Student: The target is a TIGR01741 family protein from Staphylococcus, possibly just one domain, and the binder is a nanobody, numbered sequentially along its chain.

Target: MTFEEKLSQMYNKIASEISGMIPVEWEQVFTIAYVTDQAGEVIFNYTKPGSDELNYYSDIPKDCNVSKDIFKNSWYKVYRMFEELRETFKEEELEPWTSCEFDFTRDGKLNVSFDYIDWVNSEFG

Starting nanobody: EVQLVESGGGLVQAGGSLRLSCVASGIDIEDYIMAWYRQPPGNERDWVATIIGGNTHYADSVKGRFTVSRDNAKNTLYLQMNSLEPEDTATYYCWDFVNKIWGQGTLVTVSS

Predicted structure:
Amino acid sequence: MTFEEKLSQMYNKIASEISGMIPVEWEQVFTIAYVTDQAGEVIFNYTKPGSDELNYYSDIPKDCNVSKDIFKNSWYKVYRMFEELRETFKEEELEPWTSCEFDFTRDGKLNVSFDYIDWVNSEFG
Amino acid sequence: EVQLVESGGGLVQAGGSLRLSCVASGIDIEDYIMAWYRQPPGNERDWVATIIGGNTHYADSVKGRFTVSRDNAKNTLYLQMNSLEPEDTATYYCWDFVNKIWGQGTLVTVSS
């Protein structure tokens, strides 16, 4: 399996898992993952069809009557998927990214980009 | 290599039904985000439906009439089209979302 094929599988799994965490109709999902060897964060926000209003992932348990424990377990699974994606870069001897922008739309458009800013060694990291 | 082959298009009368198939090779569609698009004669490709994980999404123009599904054992994506209208006349394409790969298309003609 090539690096590109492995990335393709991982991108599909990440998008599918995030989609499963949003229990209402959505049009666009905007995701940012910050991952290092020691710490990380995943944030995703979505729009509903016909609206530009952002709905924050952290509000889903309250707004959609979803168990906080179930939601947290799903979030951790997504975080681990981004960790695995970053490990795939290391296994290919590529510089490991520090953030990944992962945006997709219900009509099948995906944008994935990586940034290499060293936020861990910054004043606040 | 990823290949997508659509089939099941044809001529159907308005009010009729048709089921399209998209057979995939080189990927396992169970884990893949897949979509249907259509291109009416002389127009751009328009999004029709998406299946992502266990979720489905539909363009407003087809919601309630079309159903996207997949058969993982046959590695096949389906589009069930009911209550067809002449405006549904188009070449229908399946789309591999992540790999950005189109099938070759299957023509659906809906006569009045």
């Amino acid at each position: 399996m090539t690096f590109e094929e492995k990335l393709s599988q991982m991108y599909n799994k990440i998008a599918s898992e995030i989609s499963g965490m949003i229990p209402v109709e959505w049009e666009q999902v905007f995701t940012i993952a910050y991952v290092t060897d020691q710490a990380g964060e995943v944030i995703f926000n979505y729009t509903k069809p016909g609206s530009d209003e952002l709905n924050y992932y952290s509000d889903i348990p309250k707004d959609c009557n979803v168990s906080k424990d179930i939601f947290k377990n799903s979030w951790y699974k997504v975080y681990r998927m981004f960790e695995e994606l970053r490990e795939t870069f290391k296994e290919e001897e590529l510089e490991p990214w520090t953030s990944c922008e992962f945006d997709f739309t219900r009509d099948g458009k995906l944008n994935v980009s990586f940034d290499y800013i060293d936020w861990v060694n910054s004043e606040f990291g | 290599e990823v290949q997508l082959v659509e089939s099941g298009g044809g001529l159907v009368q308005a009010g009729g039904s048709l089921r399209l198939s998209c057979v995939a090779s080189g990927i396992d569609i169970e884990d893949y985000i897949m979509a249907w698009y259509r291109q009416p004669p002389g127009n751009e490709r328009d999004w029709v439906a998406t299946i992502i994980g266990g979720n489905t999404h539909y363009a407003d123009s087809v919601k309630g009439r079309f159903t996207v599904s997949r058969d993982n054992a046959k590695n096949t994506l389906y589009l069930q089209m009911n209550s067809l209208e002449p405006e549904d006349t188009a070449t229908y394409y399946c789309w591999d979302f992540v790999n950005k790969i189109w099938g070759q298309g299957t023509l659906v003609t809906v006569s009045s």

Where do they meet?

Tutor: Along a target helix bearing S8, N12 and S19, the nearby W26, and the strands and loop from F104 to L110. All structures and outcomes here are computed, with no laboratory measurement behind them.

Student: Is N99D, in the binder's CDR3, favourable or unfavourable for binding?

Tutor: Favourable, by prediction, so it becomes the running best. Both side chains hydrogen-bond to target S8, but a charged carboxylate may accept that bond more strongly. Binder I33 loses its packing against target N12.

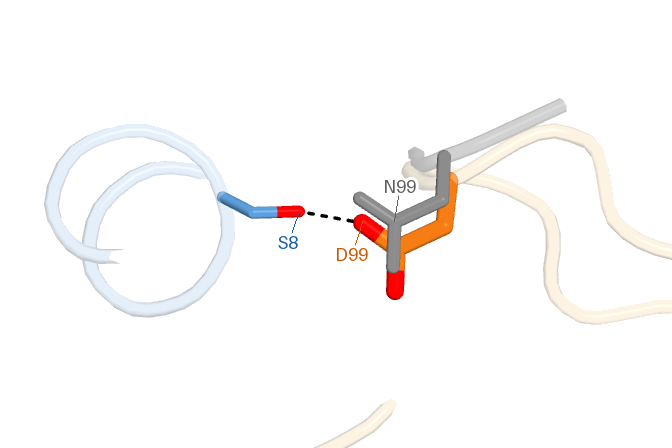
N99D beside target S8, with the old side chain gray, the new one orange and target residues blue. Here and below, any dashes link polar atoms that lie close in one sampled model; only those that persist from model to model count as bonds in the text.

Student: Does the Y32D, G53P, F97L mutant lose affinity?

Tutor: Yes, the predicted loss is large, and no reliable pose emerges. Binder Y32 in CDR1 lay against target Q9 and N12, and F97 covered target G108 to L110. Both rings go while proline constrains CDR2, so the cause is unresolved.

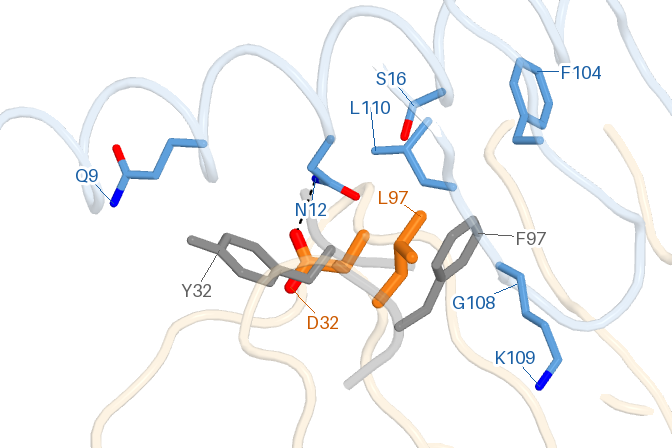
F97L and Y32D with target Q9, N12 and G108 to L110.

Student: Would I52Q, N55H, H57W, all in CDR2, outcompete the running best?

Tutor: No, it would plausibly lose badly, having no dependable pose. Binder I52 nestled among target A15, S16, S19, W26 and F104, a partly greasy patch that may not suit glutamine. N55's hydrogen bonds to target S19 and H57's fit against target W26 and R106 are also at stake.

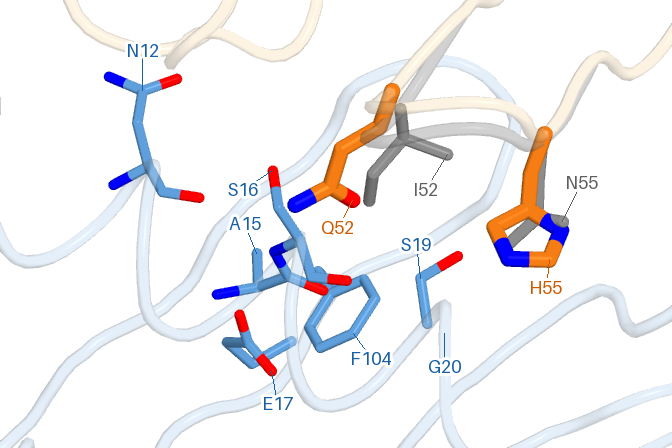
I52Q and N55H laid onto the earlier pose, near target A15, S19 and F104.

Student: Would you keep or drop Y32H, N55D, F97W?

Tutor: Drop it; predicted binding suffers greatly. H32 gains a hydrogen bond to target N12 but leaves Q9, while D55 holds target S19's side chain without its backbone. W97 additionally reaches target A15 and F104. These contacts do not explain so large a fall.

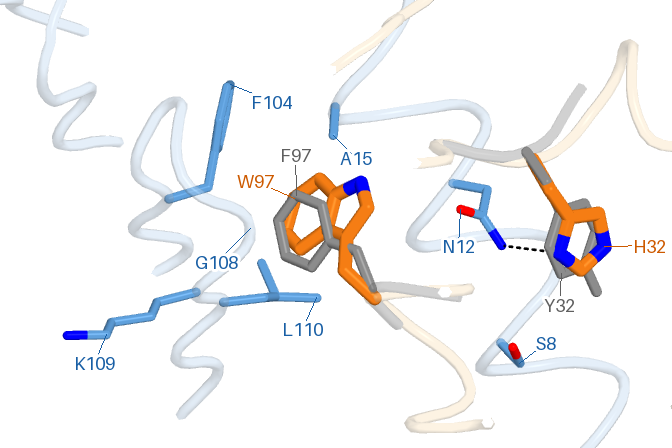
F97W and Y32H with target N12, A15, F104 and G108 to L110.

Student: Does I52L, F97Y, V98I retain, exceed or fall short of the running best's binding?

Tutor: It is predicted to fall far short, without settling into a pose. Binder V98 fitted against target S8, Y11, N12 and L110. The substitutions look conservative, but shifted branching and added bulk could crowd a close-fitting surface.

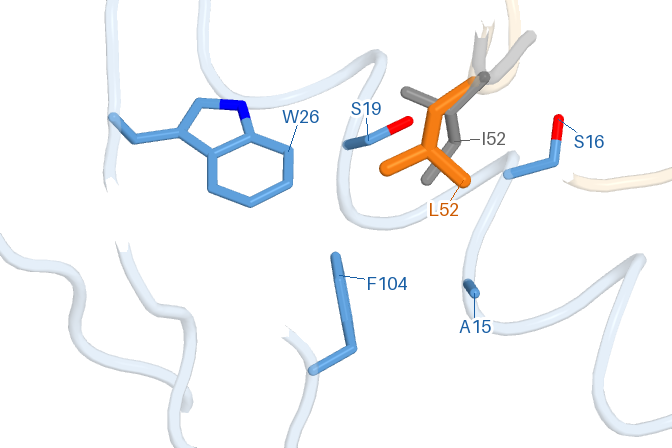
I52L among target A15, S16, S19, W26 and F104.

Student: Does G53N, N55L, H57I still hold the target as well?

Tutor: No, its modelled grip is much weaker. N53 adds a hydrogen bond to target S16's backbone, but leucine cannot replace N55's bonds to target S19. I57 keeps target R106 and loses W26, so the trade may be a poor one.

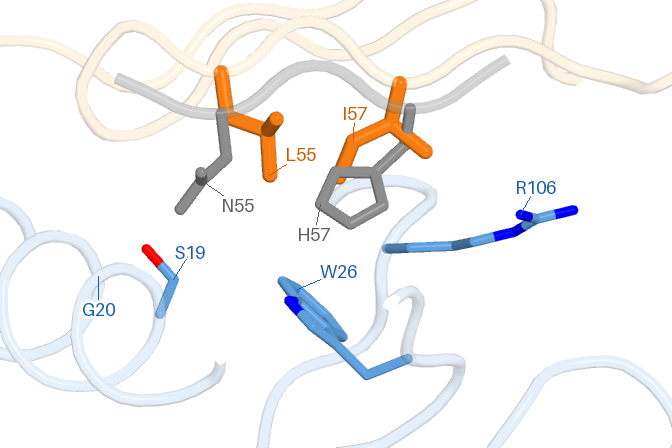
H57I and N55L near target S19, W26 and R106.

Student: Is Y32D, H57E, V98L favourable or unfavourable?

Tutor: Strongly unfavourable in the prediction, with no trustworthy pose. Acids replace the rings that met target Q9, N12, W26 and R106. Glutamate might seem suited to R106, but the target's E25 is nearby, and leucine could crowd the helix.

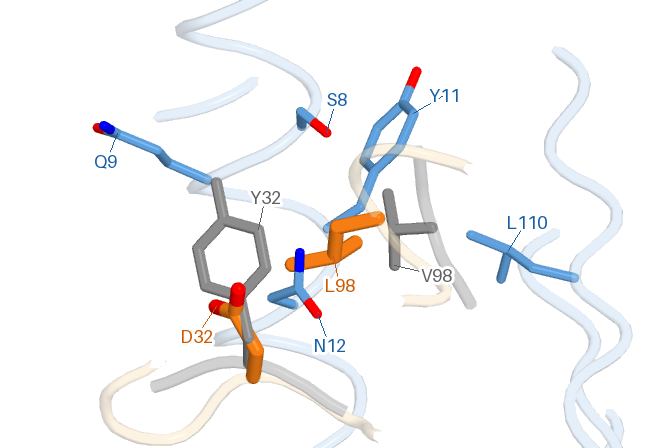
V98L and Y32D laid onto the earlier pose, near target S8, Y11 and N12.

Student: Does the Y32T, Y58W, V98A mutant lose affinity?

Tutor: No, it gains predicted affinity and becomes the running best. T32 only grazes target N12, A98 keeps just target S8, and W58 in CDR2 skims target R106 as tyrosine did. Binder I33 now meets target N12 and A15, and F97 reaches A15, though N55 gives up hydrogen bonding to S19. Smaller side chains may let the helix sit differently, but no substitution is isolated.

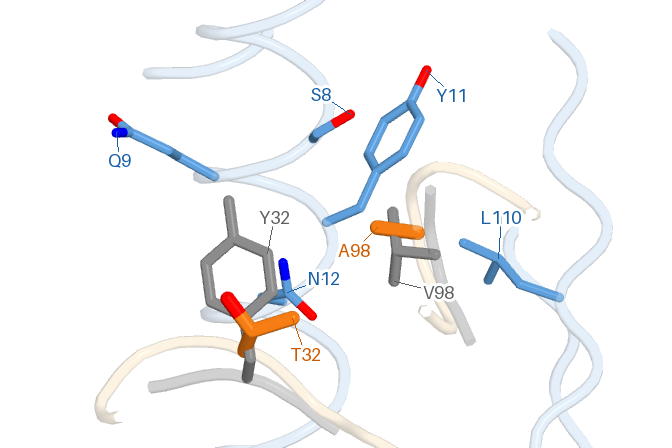
V98A and Y32T with target S8, Q9, Y11, N12 and L110.

Student: Would I33T, F97M, D99N outcompete the running best?

Tutor: No, it would be expected to lose heavily. The pose changes: T33 and M97 move from target N12, A15 and the strands to the area around target G40 and E41, and N99 has no stable partner. The original site's anchors may be too weakened together.

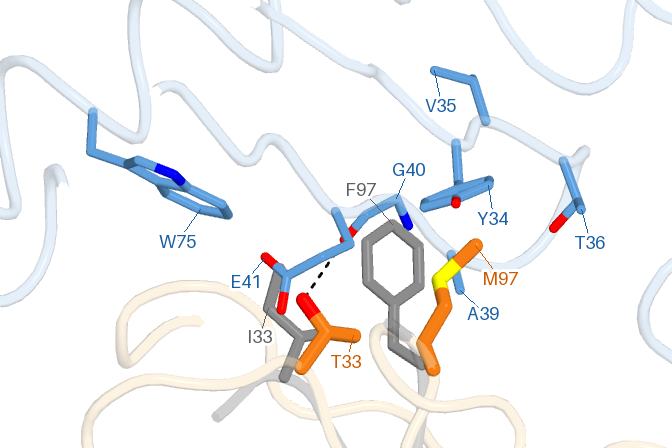
F97M and I33T near target Y34, G40 and E41, with the old binder laid onto the new pose.

Student: Keep or drop T50E, G53N, D99Y?

Tutor: Drop it; computed binding falls sharply and the pose is uncertain. Binder T50 in CDR2 hydrogen-bonded to target R106's backbone, where glutamate is longer and lacks a donating hydroxyl. Tyrosine also removes the carboxylate facing target S8.

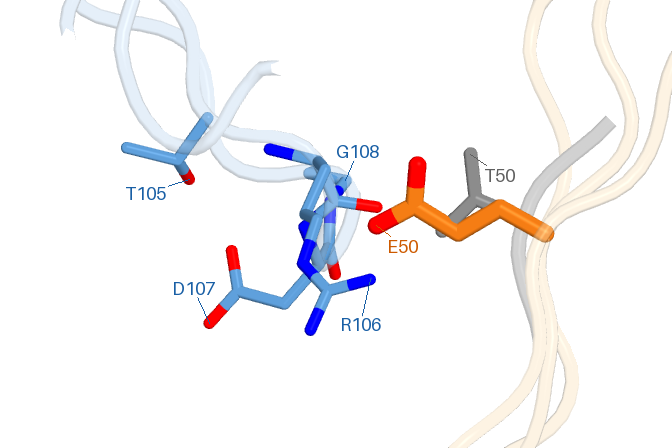
T50E laid onto the earlier pose, beside target T105 to G108.

Student: How does D31N, T32Y, D99S compare with the running best?

Tutor: It falls short in predicted binding. N31, like aspartate, only brushes target N12. Y32 regains target Q9 and N12, but binder I33 loses its packing there. S99 has no steady contact, perhaps being too short to reach target S8.

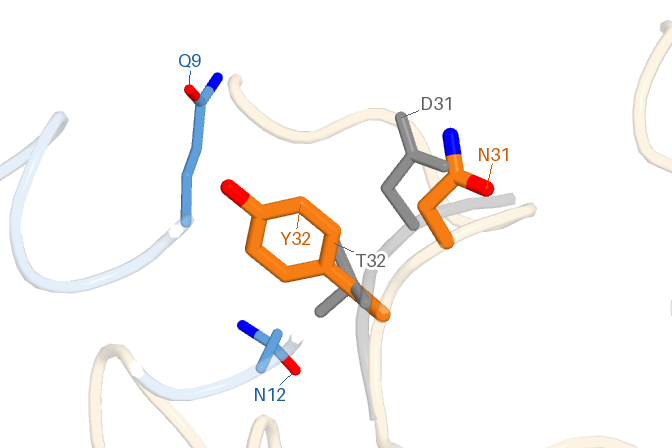
T32Y and D31N with target Q9 and N12.

Student: Does D31S, I33V, F97V hold on as well?

Tutor: Yes, and by prediction better, so all three carry forward. S31 remains peripheral. V33 keeps the backbone hydrogen bond and packing with target N12 but leaves A15, while V97 retains only target G108 and K109. Compact branched residues may fit more comfortably, though the reduced contacts do not explain the gain.

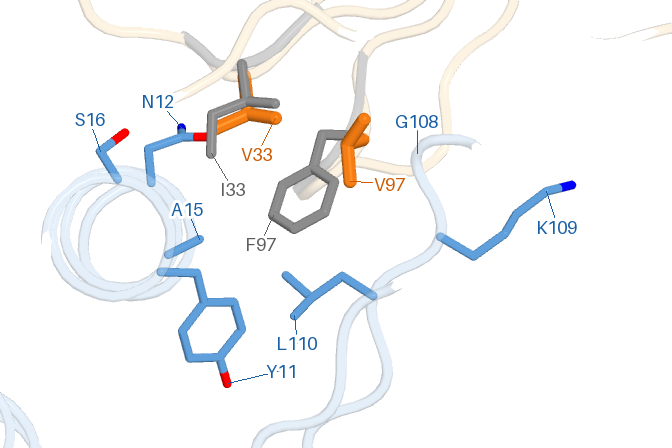
F97V and I33V with target N12, A15, G108 and K109.

Student: Is V33N alone favourable or unfavourable?

Tutor: Very unfavourable, as modelled, leaving no convincing pose. Asparagine could still make the backbone bond to target N12, so the side chain seems responsible. Valine's nonpolar branches probably support both the packing and CDR1's shape.

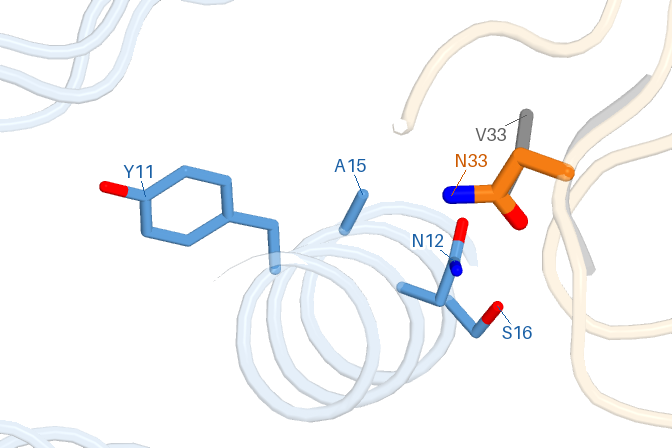
V33N laid onto the earlier pose, near target N12 and A15.

Student: Does G53P, A98R, K100G lose affinity?

Tutor: Yes, much predicted affinity is lost, along with any clear pose. Arginine needs far more room than A98 occupied beside target S8. Glycine removes the CDR3 lysine that hydrogen-bonded to target L110's backbone, and proline may distort CDR2.

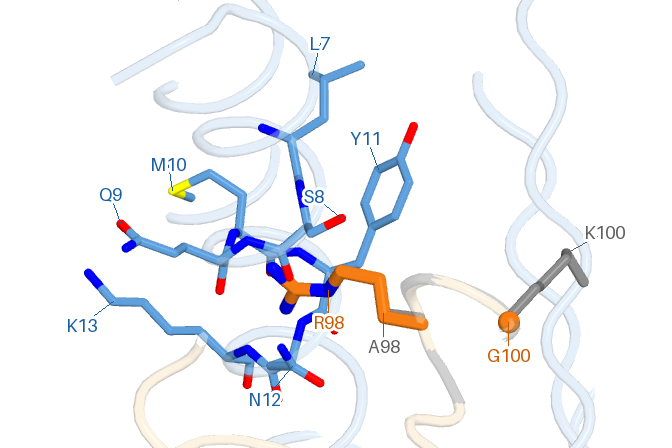
A98R and K100G laid onto the earlier pose, near target S8, Y11 and N12.

Student: Would S31T, A98Y, K100Y outcompete the running best?

Tutor: No, it would plausibly lose by a wide margin, and its placement is unresolved. Binder S31 contributed little contact. Likelier causes are the bulky rings replacing A98 at target S8 and K100 at target L110.

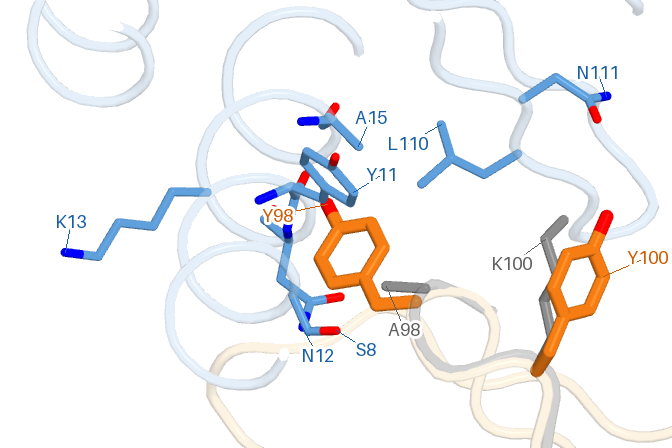
A98Y and K100Y laid onto the earlier pose, near target S8, Y11 and L110.

Student: Keep or drop S31F, G53Q, H57D?

Tutor: Drop it; predicted binding suffers badly, with no firm pose. Larger residues arrive where binder S31 skimmed target N12 and G53 skimmed target S16 and S19. Aspartate also cannot offer H57's ring to target W26.

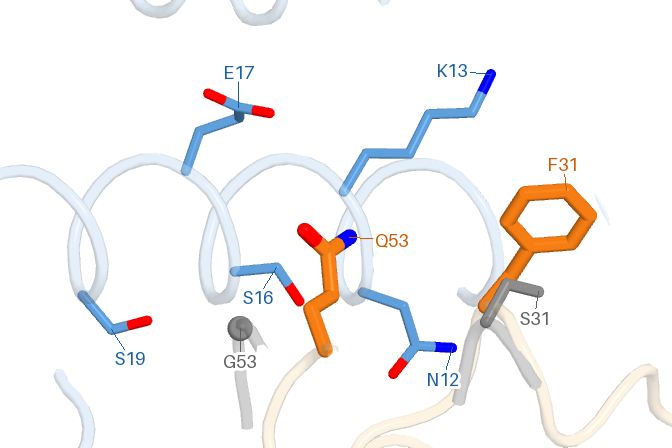
S31F and G53Q laid onto the earlier pose, near target N12, S16 and S19.

Student: Does T32Y, V33I, W58Y retain, exceed or fall short of the running best?

Tutor: It falls far short in the prediction. These reversions restore Y32's contacts with target Q9 and N12 and I33's with A15, while Y58 keeps the backbone bond to target R106. Binder N55 regains a bond to target S19, but T50 loses one to G108's backbone. Extra bulk at the helix may unsettle the fit at the loop.

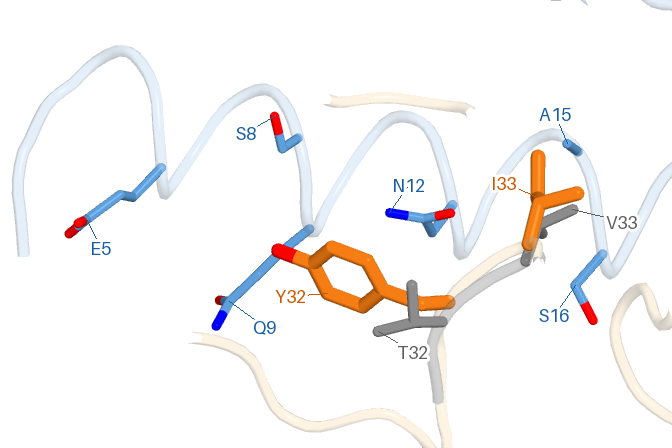
V33I and T32Y with target Q9, N12 and A15.

Student: Does I52M, H57I, K100Y hold on as well?

Tutor: No, it is expected to hold far less well, with no assured pose. Flexible methionine replaces I52 against target A15, S19 and F104. H57's ring and K100's amine disappear too, so hydrophobic replacements may miss the shape and bonding needed.

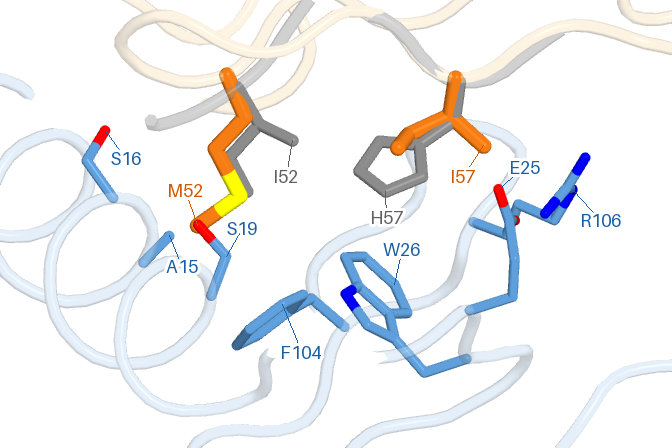
I52M and H57I laid onto the earlier pose, near target A15, W26, F104 and R106.

Student: Is H57G favourable or unfavourable?

Tutor: Strongly unfavourable by prediction, and the pose becomes indeterminate. This lone substitution strips away the ring lying against target W26 and R106, and may loosen CDR2. That suggests histidine's loss contributed in the other mutants that replaced it.

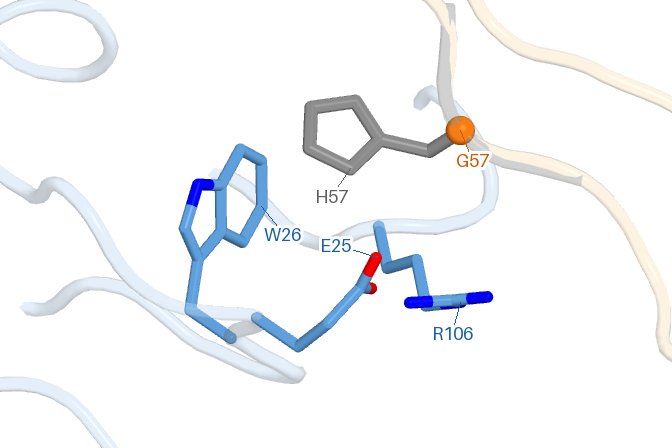
H57G laid onto the earlier pose, near target E25, W26 and R106.

Student: Which design is best overall?

Tutor: The one carrying D31S, Y32T, I33V, Y58W, F97V, V98A and N99D. Its interface is confidently modelled, and its predicted binding far exceeds the start's.

Its sequence: EVQLVESGGGLVQAGGSLRLSCVASGIDIESTVMAWYRQPPGNERDWVATIIGGNTHWADSVKGRFTVSRDNAKNTLYLQMNSLEPEDTATYYCWDVADKIWGQGTLVTVSS

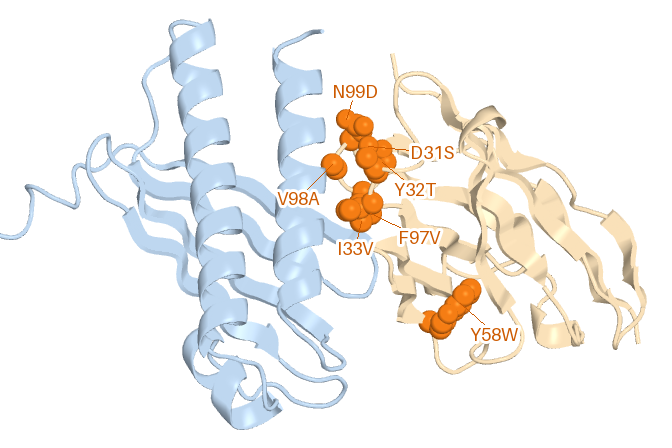
The final complex, target pale blue and binder pale orange, with side chains that differ from the start as orange spheres.

Student: So what does this target want from a binder?

Tutor: The predictions favor compact side chains facing the helix: valine at binder 33 against target N12, alanine at 98, and aspartate at 99 bonding to target S8. T32 and V97 fit that compact pattern, though they and A98 arrived only in combinations. Binder I52 supplies a branched hydrophobe for target A15 and F104, and H57 a ring for target W26 and R106.

They also favor hydrogen bonds to the target's exposed backbone from R106 to L110, made by binder Y37, T50, W58, W95 and K100, with framework W47 resting against that loop.

They disfavor asparagine at 33 and glycine at 57 most directly. From combined substitutions, avoid bulk at 53 and 98, and replacing I52, H57 or K100. A larger contact surface does not by itself improve predicted binding here.